Editing a minibinder against a Terriglobia cytochrome c domain protein

The starting design was an 85-residue helical minibinder that laid its second and fourth helices against a cytochrome c domain-containing protein from Terriglobia (the sequence here may be a single domain of it). All structures were computed, and every verdict on binding is a prediction from a modeled interface, not a measurement.

Target: MRLWHLTLPVLAAGLLYGQPQKPVEGGETIYRQRCGGCHGLDGKAQTAIGKKEGMRDLTSADVQKESDTQLTRTIANGRGRMPAYEMILGDERIKAVVGYIREMKQ

Starting design: SLEKEIEKALEKLKDPENFQIDYNQFYELVIVNGKKGKISKSEMKELLKKLIEITEIYRDELAESEEMREIANFNIEELKKEVAQ

This is the structural model for those sequences.
């Protein structure tokens, strides 16, 4: 019957759980929720809080030259008024945020 | 005590000047202590519902930029999903 031929190729997709996730997927959403209020939606820290508190411009060369490991640890552990995100987000979501921050080039 | 820390964190949220910082600190306090078992799931949900209400007031009455209102909306929608879990 014609219907049996339509089901087989699609079911192979059900074993995709081992495929790598793009580090940016989810990162933009998380950034907007958790980071944008202080660092700005564009990362430039030109919000009222960003200017008042001297928040880092995430698009700057100083931030962008830090390693992924350094940025990940800063977000995971928190710093000053930035909360520790390790328990809130977990390692993979923090890495996704770092990937999104890397897209914020000057 | 933890109850007093929560009360202090809630009180800070009434001042819009540092809202996002105080929001993040309150959220961290609730989630971390919930995962440590110091706050029950029912208590976590109640506190997150209070955070929704406070964030809605901030969005509608206190936020002074469109950017801050947009971020507040994202936070409200995410909190609603968490409470529904």
């Amino acid at each position: 019957m014609r219907l049996w031929h339509l089901t087989l190729p699609v079911l192979a997709a059900g074993l995709l759980y081992g495929q790598p996730q793009k580090p940016v997927e989810g990162g933009e959403t998380i950034y907007r929720q958790r980071c944008g209020g202080c660092h700005g939606l564009d990362g430039k820290a030109q919000t009222a809080i960003g200017k008042k508190e001297g928040m880092r411009d995430l698009t700057s060369a100083d931030v962008q030259k830090e390693s992924d490991t350094q940025l990940t640890r800063t977000i995971a552990n928190g710093r000053g008024r930035m909360p520790a995100y390790e328990m809130i987000l977990g390692d993979e979501r923090i890495k996704a945020v770092v990937g999104y921050i890397r897209e914020m080039k000057q | 005590s933890l109850e007093k820390e929560i009360e202090k964190a809630l009180e800070k949220l009434k001042d819009p000047e540092n809202f996002q910082i105080d929001y993040n600190q309150f959220y961290e306090l609730v989630i971390v202590n919930g995962k440590k078992g110091k706050i029950s799931k029912s208590e976590m949900k109640e506190l997150l519902k209070k955070l929704i209400e406070i964030t809605e007031i901030y969005r509608d009455e206190l936020a002074e930029s469109e950017e801050m209102r947009e971020i507040a909306n994202f936070n409200i929608e995410e909190l609603k999903k968490e409470v529904a879990q």

Binder helix 2 ran from I21, against target I49, E53 and R81, past Y27, against target R34 and I88, to V32 and K35 on target M87. In the preceding loop, binder E17 and N18 held target K52. Helix 4 covered target R32, Q33, G36, G37 and L41. Below, target residues are always labeled as such, and all others are the binder's.

Step 1. Q20M/Y27F/I71V changed a glutamine on target G37 and C38, a tyrosine hydrogen-bonded to target R34, and an isoleucine on target G36 and L41. Predicted affinity increased greatly, and all three edits were kept. M20 lay on target G37, and V71 on target G37 and L41. F27 still packed against target R34 and I88, while N24 gained a hydrogen bond and E78 a salt bridge to that arginine, which lost its pairing with E82. Glycines leave backbone exposed, so a better nonpolar fit over it may have helped, though no single edit can be credited.

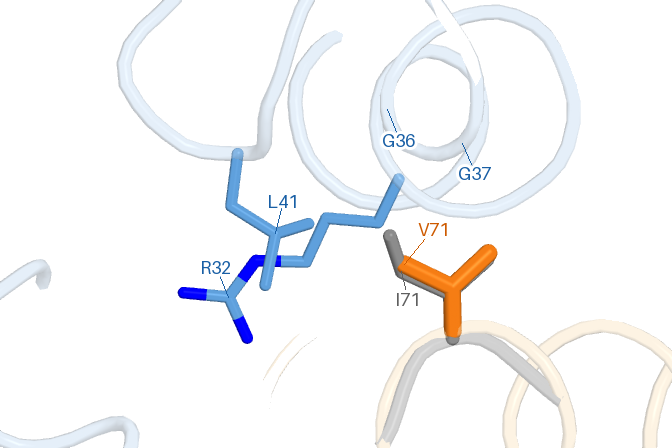
I71V near target R32, G36, G37 and L41, with the old binder laid onto the new pose, the old side chain gray, the new one orange and target residues blue. Throughout, dashed lines are the polar contacts of just the one model drawn; the text follows the consensus of the predictions, so the two can differ.

Step 2. F27Y/E28A/V71I restored two starting residues, over target R34 and L41 respectively, and trimmed E28, which touched target P83 and I88 and hydrogen-bonded to the target A84 backbone. Predicted affinity was about unchanged, and the edits were not kept. Y27 regained its bond to target R34 as N24 and E78 lost theirs, and A28 retained only target P83. Gains, including a bond from Q25 to the target R81 backbone, may have offset the losses.

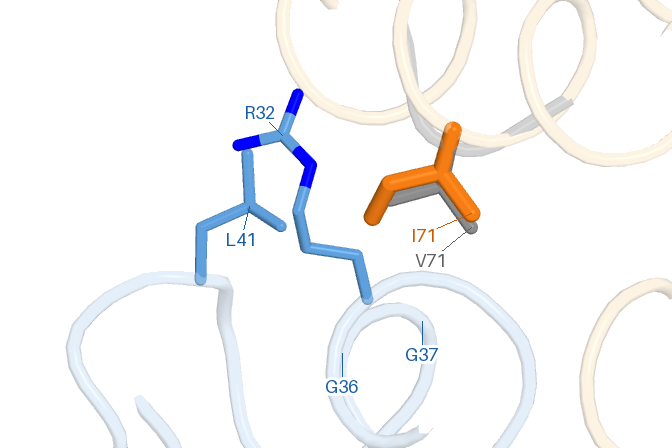
V71I beside target R32, G36, G37 and L41.

Step 3. D22E/Y23P altered helix 2 residues that only grazed target R81 and R34. This was a far poorer predicted binder than the best design so far, and no reliable pose emerged. Proline lacks the backbone NH that a helix needs, so it is the likelier culprit, although it was not tested alone.

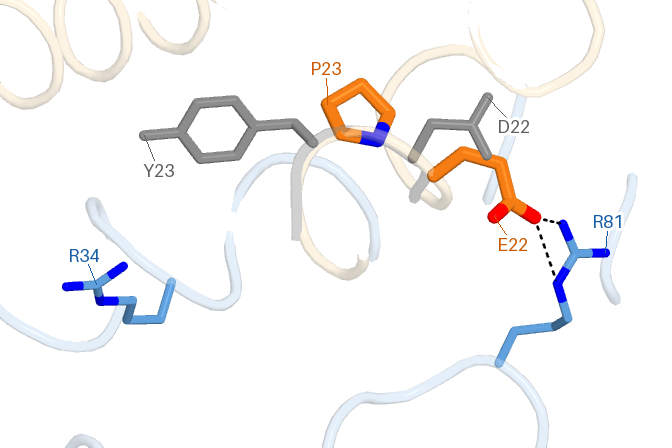
D22E/Y23P with target R34 and R81.

Step 4. E64W replaced a loop glutamate that had no lasting contact with the target. Predicted affinity decreased sharply. The complex could not be modeled with confidence, so contacts offer no explanation, but a bulky aromatic may be a bad fit for this loop.

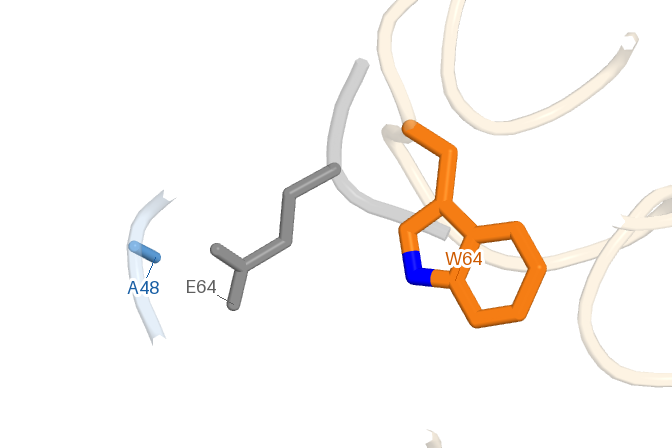
E64W near target A48, with the variant laid onto the earlier design's pose.

Step 5. I21L/E28K/F74Y changed residues resting on target I49, E53, M55 and R81 (I21), target P83, A84 and I88 (E28), and target R32 and Q33 (F74). The result was a poorer predicted binder. L21 traded target M55 for target C38, K28 kept only target I88, and Y74 added target L41. The reshaped packing or the charge reversal could have been responsible, as could the added hydroxyl.

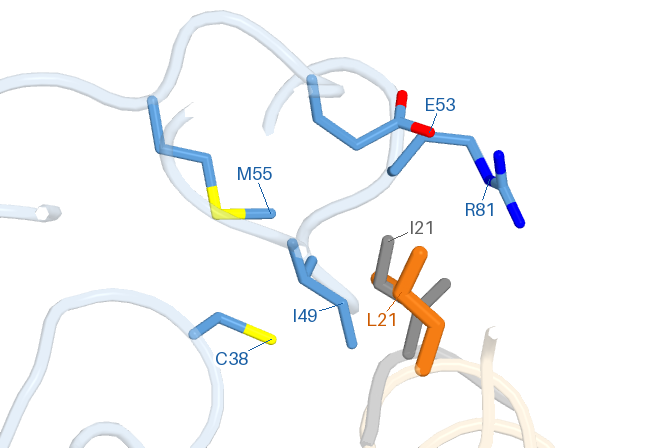
I21L among target C38, I49, E53, M55 and R81.

Step 6. E28H/E67T/E70T replaced the glutamate by target P83 and two in helix 4 that lay on target L41, with E67 also bonding to its backbone. Predicted affinity decreased. H28 preserved the old contacts and both threonines still reached target L41, but the bond from position 67 was gone. That loss, or threonine's modest helix propensity, may have outweighed any relief from removing a negative charge near target D42.

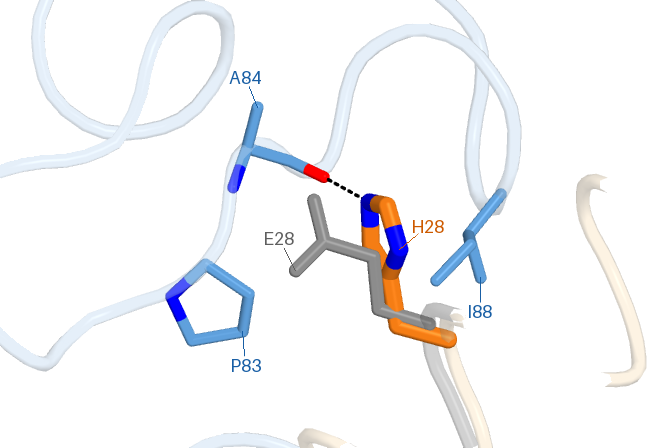
E28H with target P83, A84 and I88.

Step 7. I21V shortened the isoleucine nestled among target I49, E53, M55 and R81. Predicted affinity held steady, so I21 stayed. Valine reached only target I49 and R81, while M68 picked up target T47. The outer contacts of I21 were apparently dispensable or compensated.

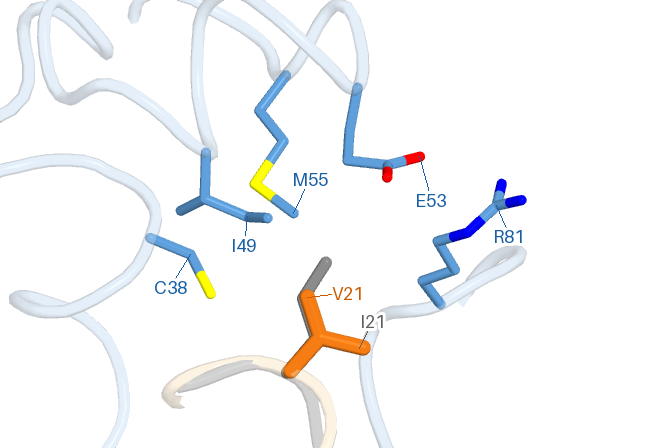
I21V among target C38, I49, E53, M55 and R81.

Step 8. K35M swapped a helix 2 lysine that lay against target M87 and hydrogen-bonded to its backbone. The variant was a comparable predicted binder and was not adopted. Methionine kept the packing without the bond, suggesting that lysine's hydrocarbon stem did much of the work.

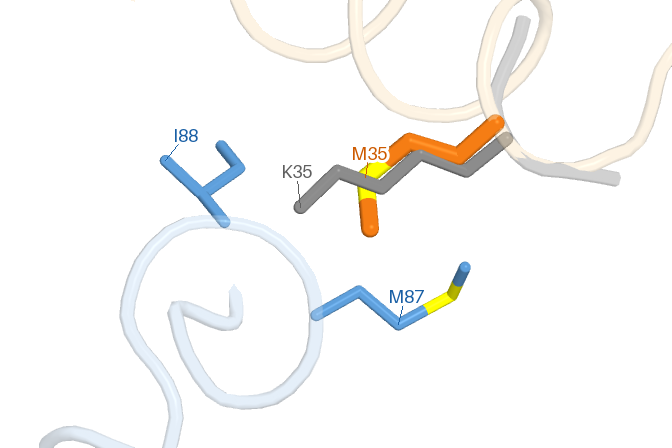
K35M beside target M87 and I88.

Step 9. I57K/E70K put lysines at a helix 3 site away from the interface and a helix 4 site touching target L41. Predicted affinity increased, and both were carried forward. K57 made no lasting target contact, K70 stayed on target L41, and M68 gained target T47. That last contact had also appeared in steps 7 and 8 without benefit. A more plausible reason is that the acidic binder became less negative, including near target D42, but the two edits were not separated.

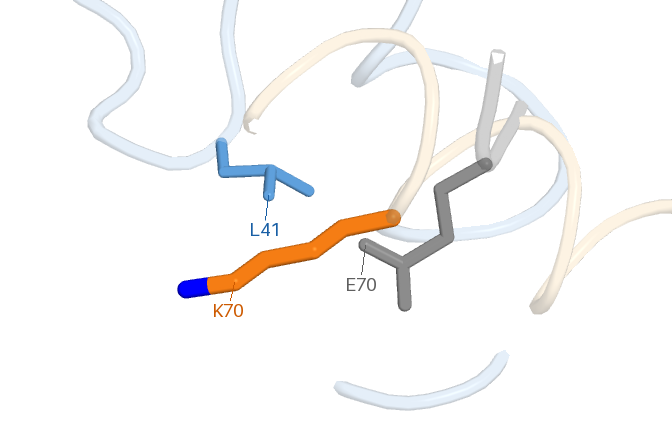
E70K next to target L41.

Step 10. E28Q/E82D changed E28, which in the current model touched only target I88, and E82, a helix 4 residue by now out of steady contact. Predicted affinity decreased steeply. Q28 reached target P83 and I88 and bonded to the target A84 backbone, but N24 lost its bond to target R34, and K70 and F74 left target L41. These conservative swaps may have shifted the whole binder slightly.

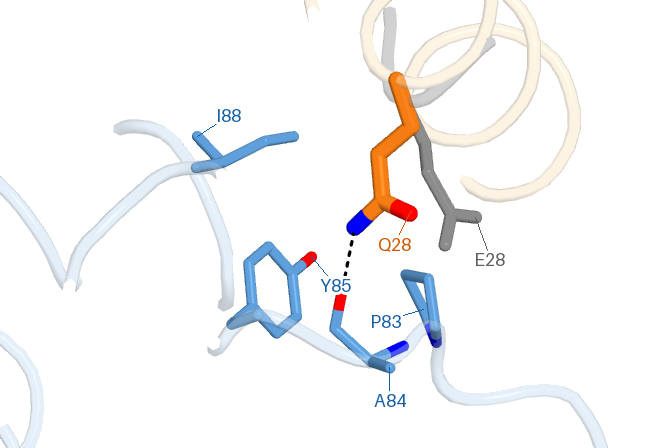
E28Q with target P83, A84, Y85 and I88.

Step 11. F19Y/E77R involved a helix 2 residue that brushed target I49 and a helix 4 residue that brushed target Q33. It gave a much poorer predicted binder, with no trustworthy pose. Such marginal contacts do not explain the drop, and the binder's own fold may have been disturbed.

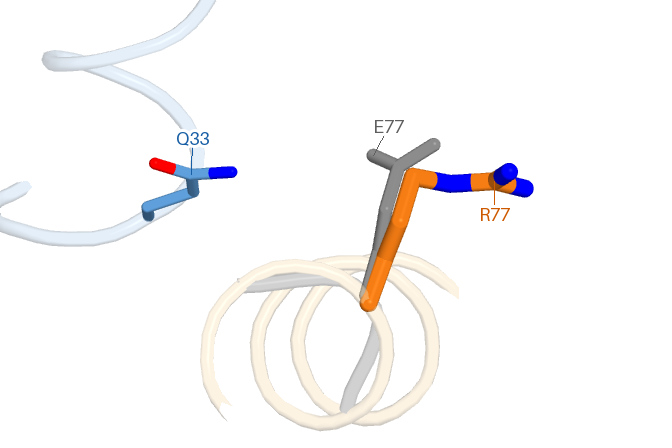
E77R near target Q33, with the variant laid onto the earlier design's pose.

Step 12. N75Q lengthened a helix 4 amide at the fringe of target R32 and Q33. The variant was a better predicted binder and became the best design so far. Q75 only skimmed target Q33, so contacts do not account for the gain. Glutamine favors helices more than asparagine does and may have steadied helix 4.

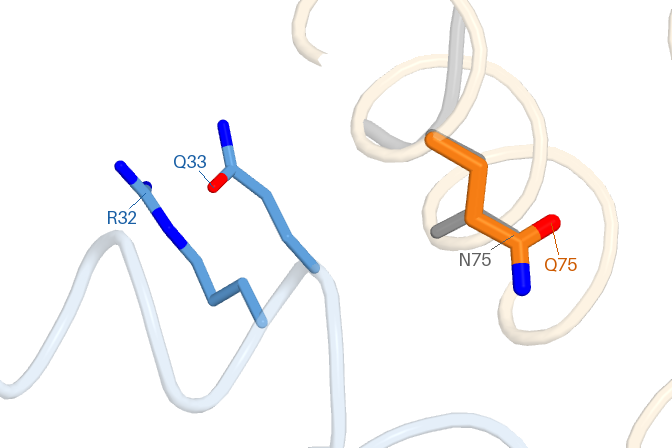
N75Q beside target R32 and Q33.

Step 13. F27Y/V71I reverted the ring on target R34 and I88 and the valine on target G36, G37 and L41, this time leaving E28 alone. A large decrease in predicted affinity followed. Yet both kept their packing partners, and target R34 gained a hydrogen bond from Y27 and a salt bridge from E82. More polar contacts evidently did not guarantee a better prediction. The same pair was neutral alongside E28A in step 2, so its cost seems to depend on the surrounding sequence.

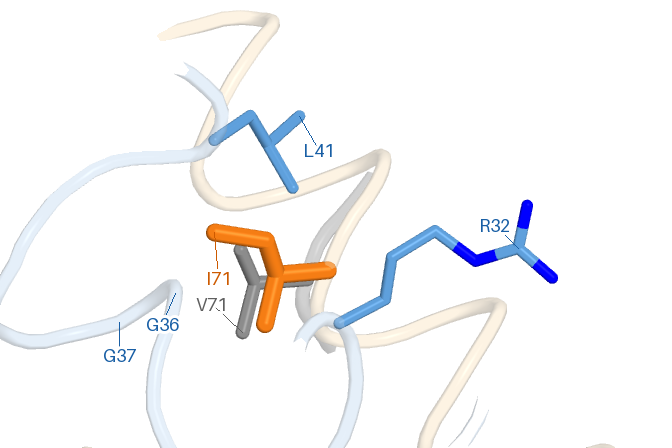
V71I against target R32, G36, G37 and L41.

Step 14. E28S shrank the glutamate that lay on target P83 and I88 and bonded to the target A84 backbone. Predicted affinity hardly moved, and E28 was retained. Serine touched only target P83, while Q25 bonded to the target R81 backbone and V32 reached target I88. As with alanine in step 2, neighbors appeared to compensate for a small residue here.

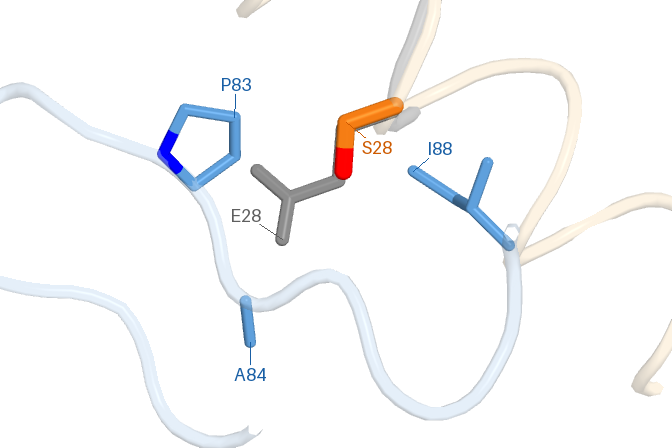
E28S with target P83, A84 and I88.

Step 15. M20W/K35L replaced the methionine on target G37 and the lysine on target M87. This made a far poorer predicted binder. W20 added target I49, L35 kept its packing but lost the backbone bond, and E78 lost its salt bridge to target R34. Since losing that backbone bond was tolerated in step 8, suspicion falls more on tryptophan's bulk over the target's glycine.

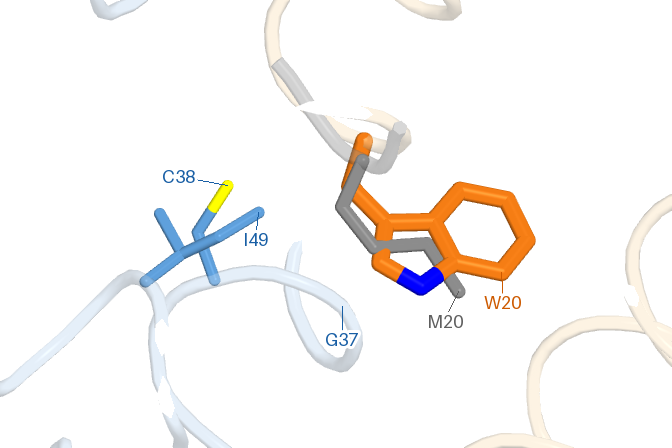
M20W near target G37, C38 and I49.

Step 16. E17D/V32A shortened the loop glutamate paired with target K52 and the helix 2 valine on target M87. Predicted affinity decreased greatly. D17 no longer formed the salt bridge, A32 still touched target M87, and E28 slipped off target P83. Aspartate probably lacked the reach despite having the same charge, though thinner packing from alanine may have contributed.

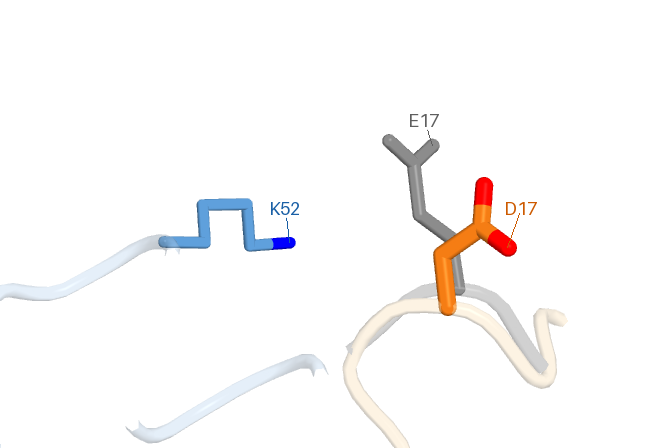
E17D beside target K52.

Step 17. Y23W/E67A/F74Y changed a tyrosine at the edge of target R34, the glutamate bonded to the target L41 backbone, and the ring on target R32, Q33 and L41. The outcome was a much poorer predicted binder. W23 made no stable contact, A67 nearly let go of target L41, and K35 lost its packing on target M87, while Y74 kept the old partners. Losing E67 echoes step 6, but F74Y echoes step 5, so the blame cannot be assigned.

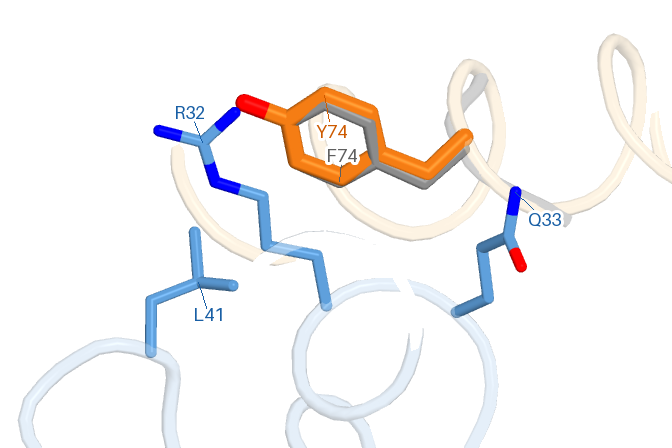
F74Y with target R32, Q33 and L41.

Step 18. F27Y/F74E edited the phenylalanine on target R34 and I88 and the one spanning target R32, Q33 and L41. Predicted affinity decreased by a wide margin. Y27 bonded to target R34 and E74 formed a salt bridge with target R32, but position 74 lost target Q33 and L41, and V71 lost target G36. An exposed ion pair was probably a poor exchange for broad aromatic packing, although Y27 may share the cost.

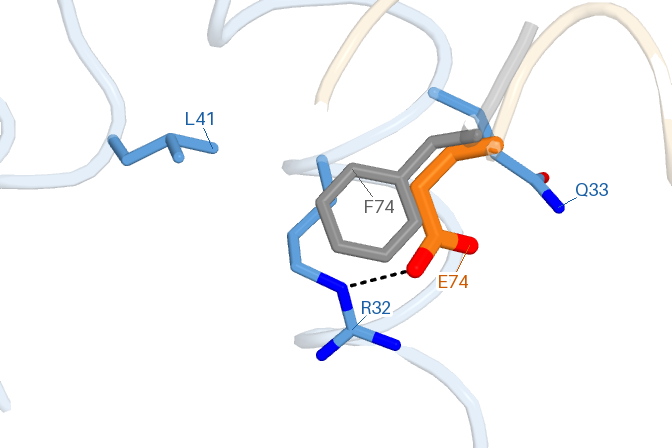
F74E with target R32, Q33 and L41.

The best design overall came from step 12 and carried Q20M/Y27F/I57K/E70K/I71V/N75Q. It was a far better predicted binder than the start, with a confidently modeled interface.

Final design: SLEKEIEKALEKLKDPENFMIDYNQFFELVIVNGKKGKISKSEMKELLKKLIEITEKYRDELAESEEMRKVANFQIEELKKEVAQ

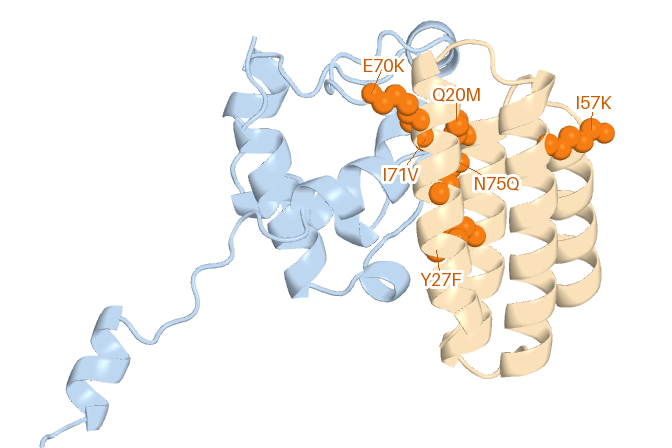
The whole final complex, with the target pale blue, the binder pale orange and side chains that differ from the start as orange spheres.

Against this target, the predictions favor a nonpolar center of moderate bulk: M20 and V71 over the patch formed by target G36, G37 and L41, F27 against target R34 and I88, and F74 across target R32, Q33 and L41. Around it, they favor glutamates with enough reach: E17 to target K52, E67 to the target L41 backbone and E78 to target R34. They also favor the lysine pair at 57 and 70 and glutamine at 75, although these residues added no contacts of their own. There is latitude for isoleucine or valine at 21, glutamate or serine at 28, and lysine or methionine at 35.

The predictions disfavor tryptophan at 64. On the less certain evidence of combined edits, they also disfavor proline within helix 2, tryptophan at 20, a shorter acid at 17, and trading the phenylalanines at 27 and 74 for more polar residues, even when that buys a hydrogen bond or salt bridge.